Interviewer: The target is CusF, a periplasmic copper-binding protein from Leptothrix ochracea: MLTPISPILRRALALTSLACTAFITLGTAVSAHAEPVKGEVIKVMASQQKLTLRHEAIPSLDMPPMTMNYRVAKPELLSSVKAGDKVIFEAEDRQGNFIVTQLKVQP

The starting nanobody is: EVQLVESGGGLVQPGGSLRLSCVGSGRLSNYVFMGWYRQAPGQEPEFLARINYDGDTTYADSVKGRFTISRDLAKSTVYLQMDYLKPEDTAVYYCNALGMSGPEQAWGQGTQVTVSS

Predicted starting complex, target first:
Amino acid sequence: MLTPISPILRRALALTSLACTAFITLGTAVSAHAEPVKGEVIKVMASQQKLTLRHEAIPSLDMPPMTMNYRVAKPELLSSVKAGDKVIFEAEDRQGNFIVTQLKVQP
Amino acid sequence: EVQLVESGGGLVQPGGSLRLSCVGSGRLSNYVFMGWYRQAPGQEPEFLARINYDGDTTYADSVKGRFTISRDLAKSTVYLQMDYLKPEDTAVYYCNALGMSGPEQAWGQGTQVTVSS
Repeated sequence: MLTPISPILRRALALTSLACTAFITLGTAVSAHAEPVKGEVIKVMASQQKLTLRHEAIPSLDMPPMTMNYRVAKPELLSSVKAGDKVIFEAEDRQGNFIVTQLKVQP
Repeated sequence: EVQLVESGGGLVQPGGSLRLSCVGSGRLSNYVFMGWYRQAPGQEPEFLARINYDGDTTYADSVKGRFTISRDLAKSTVYLQMDYLKPEDTAVYYCNALGMSGPEQAWGQGTQVTVSS
């Protein structure tokens, strides 16, 4: 019924009001998926559940291209990456903390 | 390296107001964001507000409508205006920031706010 977070509620309401307008924006049901972001692993800090990513912009987080330390949602995300890896990742703002929720090495 | 200095904390009565200041090293145009957290004894740090390089603001629901974040680019300073203060707002308030060069967020040493009669 209600969205759990006011920013998500506002985005959901905006999308529903636009459901009919763009039409060519059928794929703009933005609730469909989080944005994947290209990056490079600079450093893995497993004991802190963090990594350093150099990455392209993350518009959903109002984040420019940069290098930043991120916490990961699950420690196992770090077990498959190492410094130098090119990756595709997703990140969220969880109560003011930027969290990497998906992380995959690019072939 | 970003260095941050908070000021403006103190003792205030319930219903009162305070304005915290945070001066950052260098120009604010070199920051991705600056923001405020607080921590009361025995509690986890709580996000309060953030202002991004483009001026967009984000607030925690717990303080929306009572707290206002703002900045003065010329003074490299970010402010937290806190109105209608309650005893539950008693905490150490920390400024934080992320510089464009990253990679680590910087933190100030904190300023105590005590709301008590």

How does it sit?

Designer: The structures and binding effects I describe all come from calculation, not experiment. Numbering is sequential along each chain, not an antibody scheme.

In CDR1, the binder's Val32 rests against target Pro64 and Met66, and its Phe33 against target Phe98. In CDR2, Arg50 forms a salt bridge with target Asp93, while Asn52 hydrogen-bonds to target Asp62, with binder Asp54 and Asp56 nearby. CDR3 lies along the target strand from Met66 to Asn69, and its Glu104 pairs with target Lys50. Framework residues Tyr37 and Phe47 meet the target loop around Gly96.

Interviewer: What does p.Val32Phe + p.Phe33Tyr + p.Thr58Ile do to affinity?

Designer: It sharply reduces predicted affinity. Both CDR1 positions previously lay against hydrophobic target residues, while CDR2's Thr58 had no consistent contact. Now the binder cannot be placed reliably, so I can't tell which change is responsible.

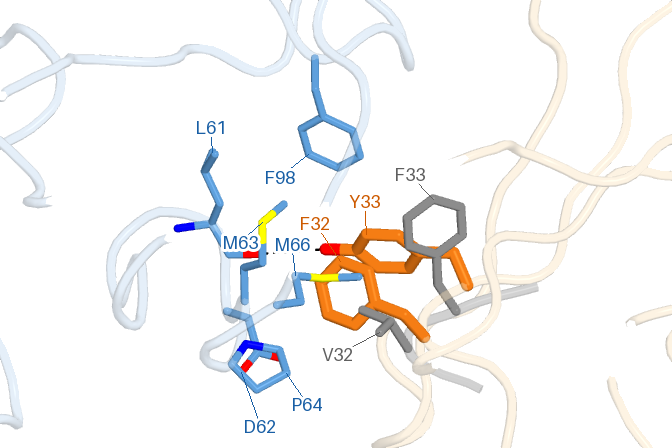
p.Val32Phe + p.Phe33Tyr near target Pro64, Met66 and Phe98, with old side chains gray, new ones orange and target residues blue. The close-ups each come from a single predicted structure, whose polar contacts are dashed; a bond that most other predictions lack is treated as absent in the text.

Interviewer: Does p.Pro103Leu give the target a stronger partner than the running best?

Designer: No, a weaker one in the prediction. This CDR3 proline lies against target Thr67, Met68 and Asn69. Leucine keeps the backbone hydrogen bond with Asn69 but nestles only against Thr67, and binder Phe47 loses target Gln95 and Gly96. The compact ring may fit this strand better.

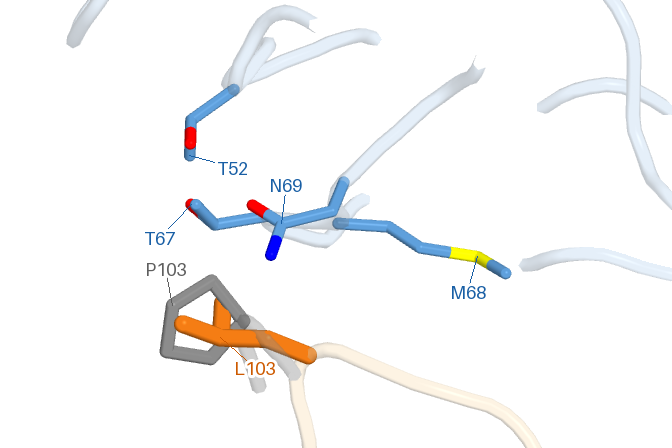
p.Pro103Leu beside target Thr67, Met68 and Asn69.

Interviewer: Does p.Leu98Tyr + p.Pro103Asp leave affinity intact?

Designer: No, predicted affinity drops steeply. Binder Leu98, in CDR3, covered target Met66 and Met68, and Pro103 also touched Met68. A bulkier ring and a negative charge might both suit that greasy surface poorly, but there is no dependable docked structure to check.

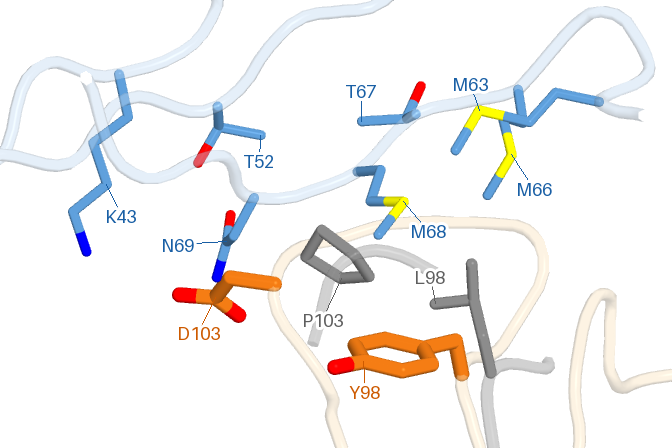
p.Leu98Tyr + p.Pro103Asp near target Met66, Thr67, Met68 and Asn69.

Interviewer: Before I order p.Val32Phe + p.Asp54Leu + p.Asp56Asn, does it hurt binding?

Designer: No, it is predicted to help, and becomes the running best. Phe32 keeps valine's partners and also reaches target Met63 and Phe98. Both aspartates sat near the like-charged target Asp62; now Leu54 leans against it and Asn56 hydrogen-bonds to it. Binder Tyr53 gains a bond to that residue's backbone as Asn52 loses one. Fuller hydrophobic contact and less repulsion are both plausible, though I can't separate them.

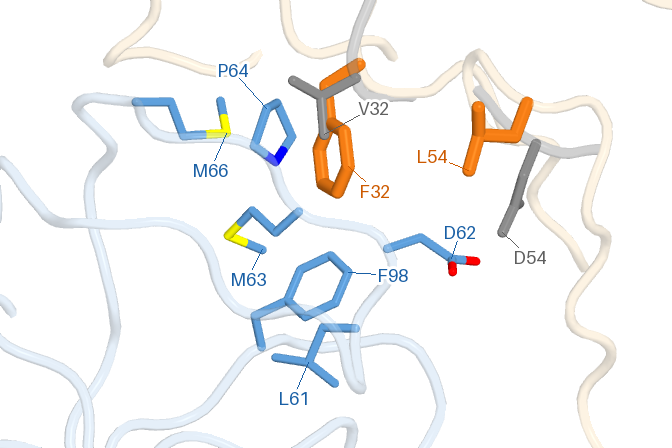
p.Val32Phe + p.Asp54Leu with target Asp62, Met63, Pro64, Met66 and Phe98.

Interviewer: How does p.Phe32Tyr + p.Thr58Glu affect affinity?

Designer: The model says it reduces it. Tyr32 adds a hydrogen bond to the backbone of target Leu61 but leaves Pro64. Thr58 only grazed target Asp93, whereas glutamate brings a like charge close to it. That repulsion may outweigh the new bond, though either change could be costly.

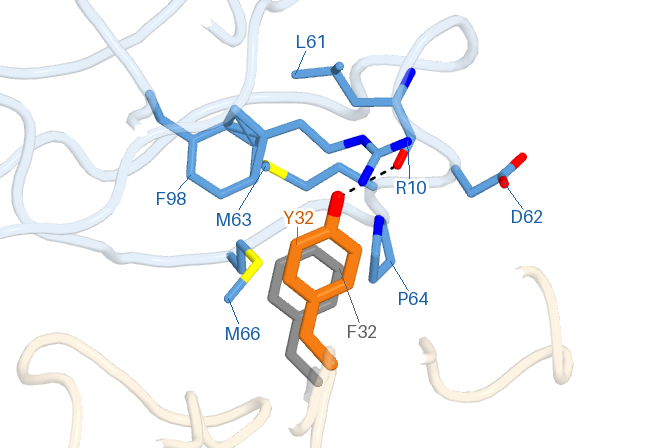
p.Phe32Tyr among target Leu61, Met63, Pro64, Met66 and Phe98.

Interviewer: Would p.Tyr53Arg + p.Leu54Pro + p.Pro103Thr make a stronger partner?

Designer: No, a much weaker one, as computed. Binder Tyr53 and Leu54 held the target loop at Asp62 and Pro64, and neither replacement makes a lasting contact. Thr103 retains a hydrogen bond to target Asn69 but loses proline's snug fit. The binder shifts, and Phe32 leaves target Met63 and Phe98.

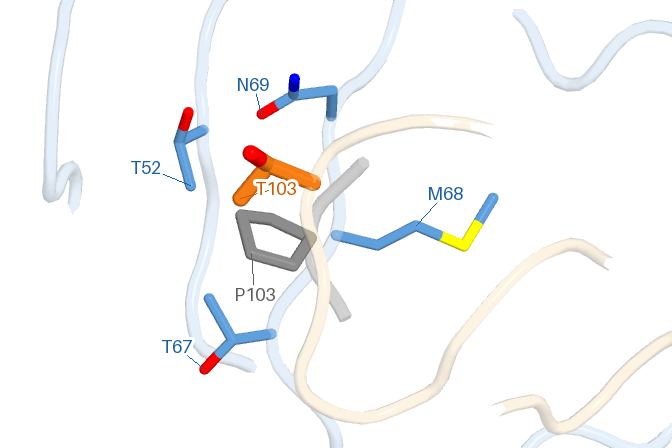
p.Pro103Thr beside target Thr52, Thr67, Met68 and Asn69.

Interviewer: Is affinity intact with p.Pro103Thr alone?

Designer: No, it is expected to drop. Threonine still touches target Thr67 and Met68, but lacks proline's contact with target Thr52 and the backbone bond with Asn69. Proline's rigidity may help align the two backbones in this design.

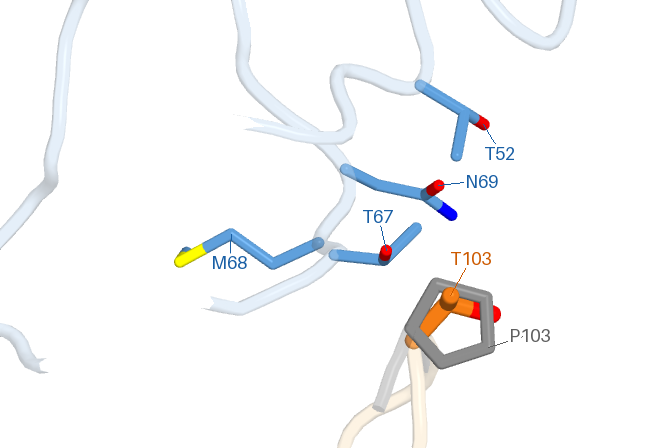
p.Pro103Thr on its own, facing target Thr52, Thr67, Met68 and Asn69.

Interviewer: Does p.Met100Phe + p.Gly102Glu hurt binding?

Designer: No, predicted binding improves, making this the running best. In CDR3, Phe100 takes over methionine's contact with target Pro64, which Phe32 relinquishes. Gly102 skimmed target Thr67, and Glu102 has no regular partner. The salt bridge from binder Glu104 to target Lys50, absent in the previous running best, returns. Aromatic rings often stack well against proline, but the credit belongs to the pair.

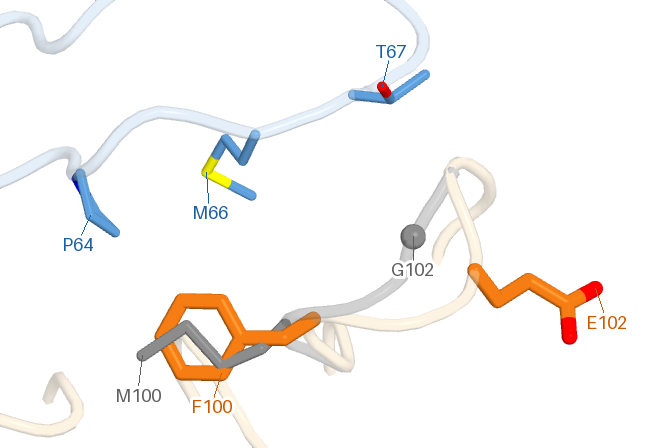
p.Met100Phe + p.Gly102Glu near target Pro64, Met66 and Thr67.

Interviewer: What happens to affinity with p.Phe33Ser + p.Tyr53Asn + p.Phe100Tyr?

Designer: It falls a long way in the prediction. Ser33 loses target Phe98, and Asn53 loses target Asp62 and Pro64. Tyr100 stays against Pro64 and adds a backbone bond with target Thr67, but the salt bridge to target Lys50 disappears. Trading aromatic rings for small polar groups probably strips away too much contact.

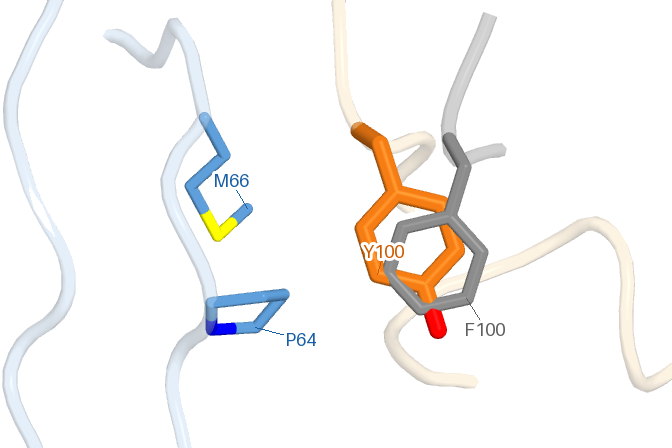
p.Phe100Tyr near target Pro64 and Met66, with the old binder overlaid on the new pose.

Interviewer: Does the target get a stronger partner from p.Phe32Tyr + p.Phe33Leu + p.Arg50Lys?

Designer: No, a far weaker one is predicted. Tyr32 again bonds to target Leu61, and Leu33 still meets target Phe98. Binder Lys50 preserves the salt bridge with target Asp93 but loses arginine's bond to the Gly96 backbone and its contact with Phe98. Arginine's broad, flat tip may offer more than charge, although the CDR1 changes could also contribute.

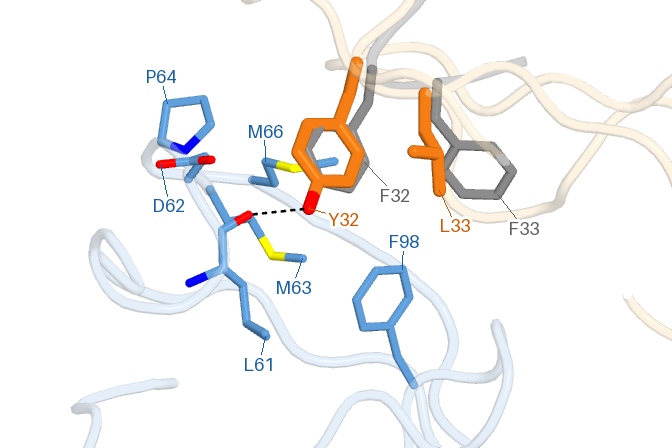
p.Phe32Tyr + p.Phe33Leu near target Leu61, Met63, Met66 and Phe98.

Interviewer: Does p.Pro103Thr leave affinity intact now that the running best carries Phe100 and Glu102?

Designer: Yes, predicted affinity is about the same, so proline stays. This time threonine matches proline's contacts with target Thr67 and Met68 and keeps the backbone bond with Asn69. Its effect apparently depends on the surrounding loop.

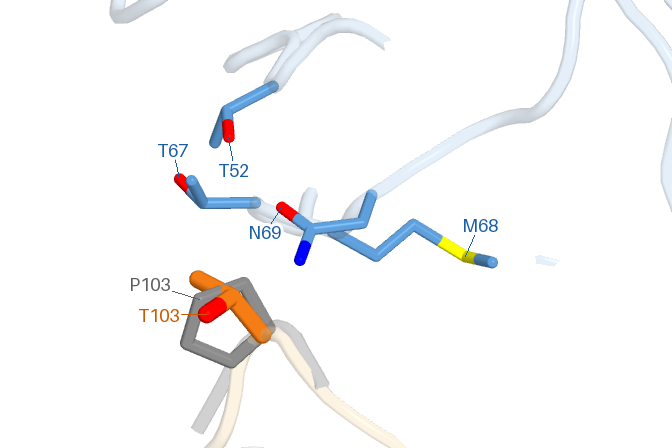
p.Pro103Thr against target Thr67, Met68 and Asn69.

Interviewer: Would p.Asn52Phe hurt binding?

Designer: Yes, modelled binding suffers badly. Binder Asn52 hydrogen-bonded to target Asp62, which phenylalanine's ring cannot do. It settles against target Phe98 instead, while Phe32 loses that contact and Arg50 loses its salt bridge with target Asp93. The extra bulk seems to disturb well-placed neighbours.

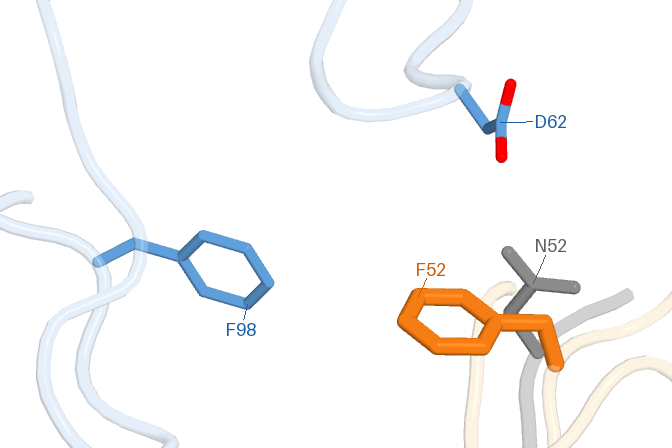
p.Asn52Phe with target Asp62 and Phe98.

Interviewer: What does p.Thr58Ser do to affinity?

Designer: It lowers predicted affinity. Both side chains merely brush target Asp93, and binder Arg50 even gains contact with target Gly96. The contacts don't explain this loss.

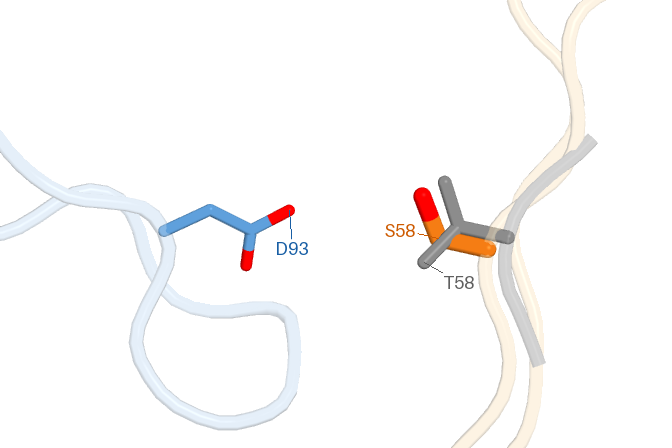
p.Thr58Ser near target Asp93.

Interviewer: Does p.Gly99Lys make a stronger partner than the running best?

Designer: Yes, it is predicted to be stronger, and is carried forward. Neither glycine nor lysine consistently touches the target from this CDR3 position, but neighbouring Phe100 now reaches target Met66. Replacing a flexible glycine may steady the loop, which would make the benefit indirect.

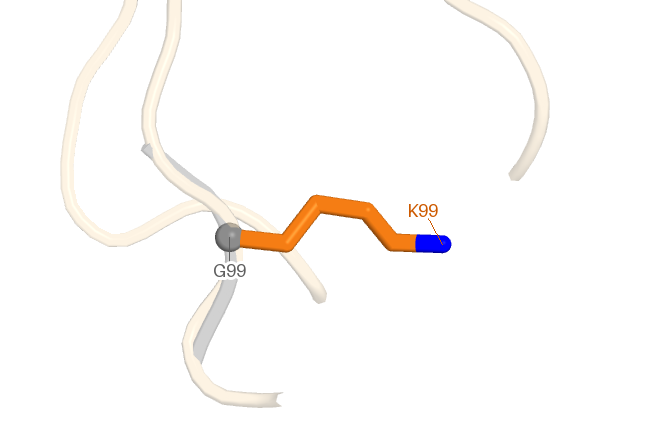
p.Gly99Lys, with no target residue close enough to be drawn.

Interviewer: Does affinity hold with p.Arg50Ser + p.Leu98Gln?

Designer: No, computed affinity drops. Serine gives up arginine's links to target Asp93, Gly96 and Phe98, presumably being too short. Binder Gln98 still touches target Met68, as leucine did, but is more polar, and the binder moves. Losing arginine is the more visible cost, though it isn't isolated.

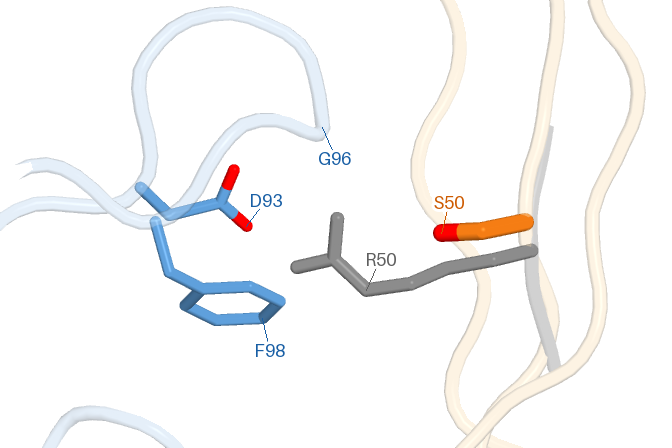
p.Arg50Ser opposite target Asp93, Gly96 and Phe98.

Interviewer: Before p.Phe32Leu + p.Tyr53Asn + p.Leu98His goes on an order sheet, does it hurt binding?

Designer: Yes, severely, according to the prediction. Leu32 keeps target Met63 and Met66 but misses Phe98. Asn53 only skims target Asp62, without tyrosine's hydrogen bond or its contact with Pro64. Binder His98 remains against target Met68, yet the pose changes and Pro103 leaves target Thr67. The smaller side chains at 32 and 53 probably fill the site less well.

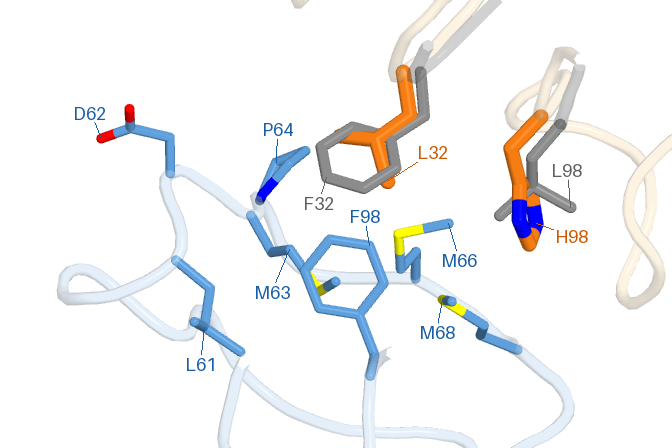
p.Phe32Leu + p.Leu98His near target Met63, Met66, Met68 and Phe98.

Interviewer: And the effect of p.Arg50Trp + p.Tyr53Met on affinity?

Designer: A large predicted reduction. Tryptophan cannot reproduce arginine's salt bridge with target Asp93, and methionine lacks tyrosine's hydroxyl for bonding near target Asp62. That is only chemical reasoning, because no trustworthy binding arrangement emerges.

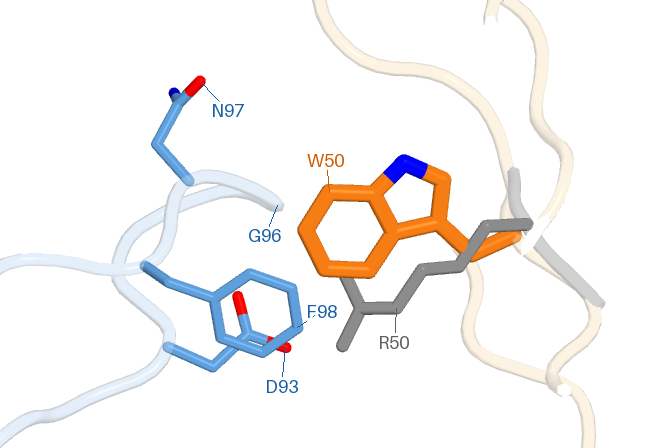
p.Arg50Trp near target Asp93, Gly96 and Phe98, with the variant overlaid on the earlier design's pose.

Interviewer: Does p.Tyr53Leu give the target a stronger partner?

Designer: No, a far weaker one in the model. Leucine loses both the bond to the target's Asp62 backbone and the contact with Pro64. Binder Asn52 and Leu54 also let go of Asp62, and Phe32 leaves target Phe98. This lone change suggests that tyrosine supports its neighbours' grip as well as its own.

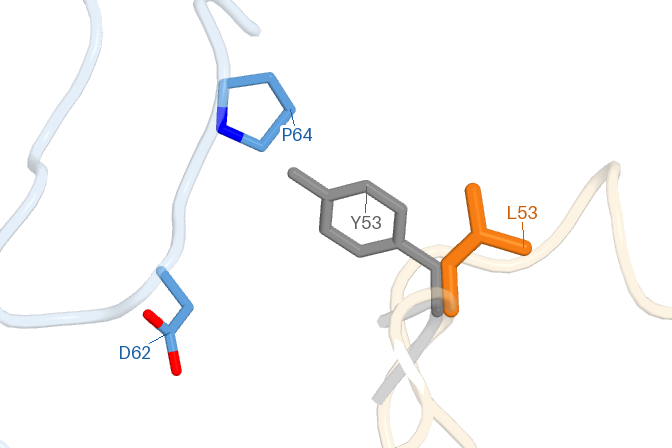
p.Tyr53Leu beside target Asp62 and Pro64.

Interviewer: Which design is best overall?

Designer: The one carrying p.Val32Phe + p.Asp54Leu + p.Asp56Asn + p.Gly99Lys + p.Met100Phe + p.Gly102Glu. It is predicted to bind far better than the start, with a confidently modelled interface. Its sequence is: EVQLVESGGGLVQPGGSLRLSCVGSGRLSNYFFMGWYRQAPGQEPEFLARINYLGNTTYADSVKGRFTISRDLAKSTVYLQMDYLKPEDTAVYYCNALKFSEPEQAWGQGTQVTVSS

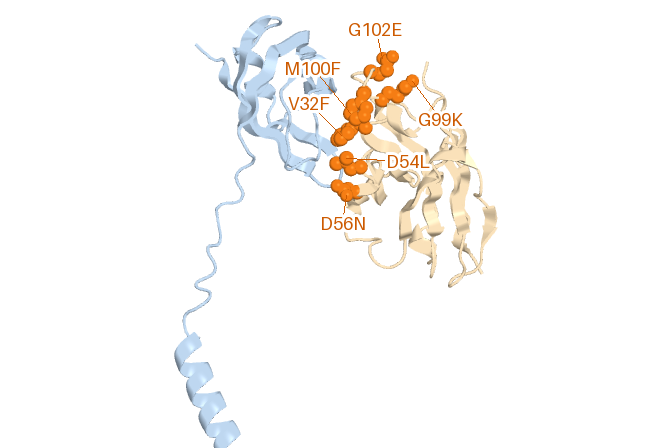
The final complex, with the target pale blue, the binder pale orange and side chains that differ from the start as orange spheres.

Interviewer: So what does this target want from a binder?

Designer: The predictions favor aromatic cover for its Met63, Pro64, Met66 and Phe98, supplied by binder Phe32, Phe33 and Phe100. Around target Asp62 they favor uncharged partners: Tyr53 especially, Asn52 and Asn56 for hydrogen bonds, and Leu54 alongside. Target Asp93 and Gly96 suit the binder's Arg50.

Along the target strand, they favor binder Leu98 against Met68, a residue at 103 that preserves the backbone bond with Asn69, most consistently proline, and Glu104 facing target Lys50. Binder Lys99 and Thr58 are preferred despite little direct contact.

They argue against acidic side chains near target Asp62 or Asp93, a bulky ring at binder position 52, and replacing binder Tyr53 or Arg50. Many of these preferences come from combined changes; the single-change evidence is clearest for binder Asn52, Tyr53, Thr58 and Lys99.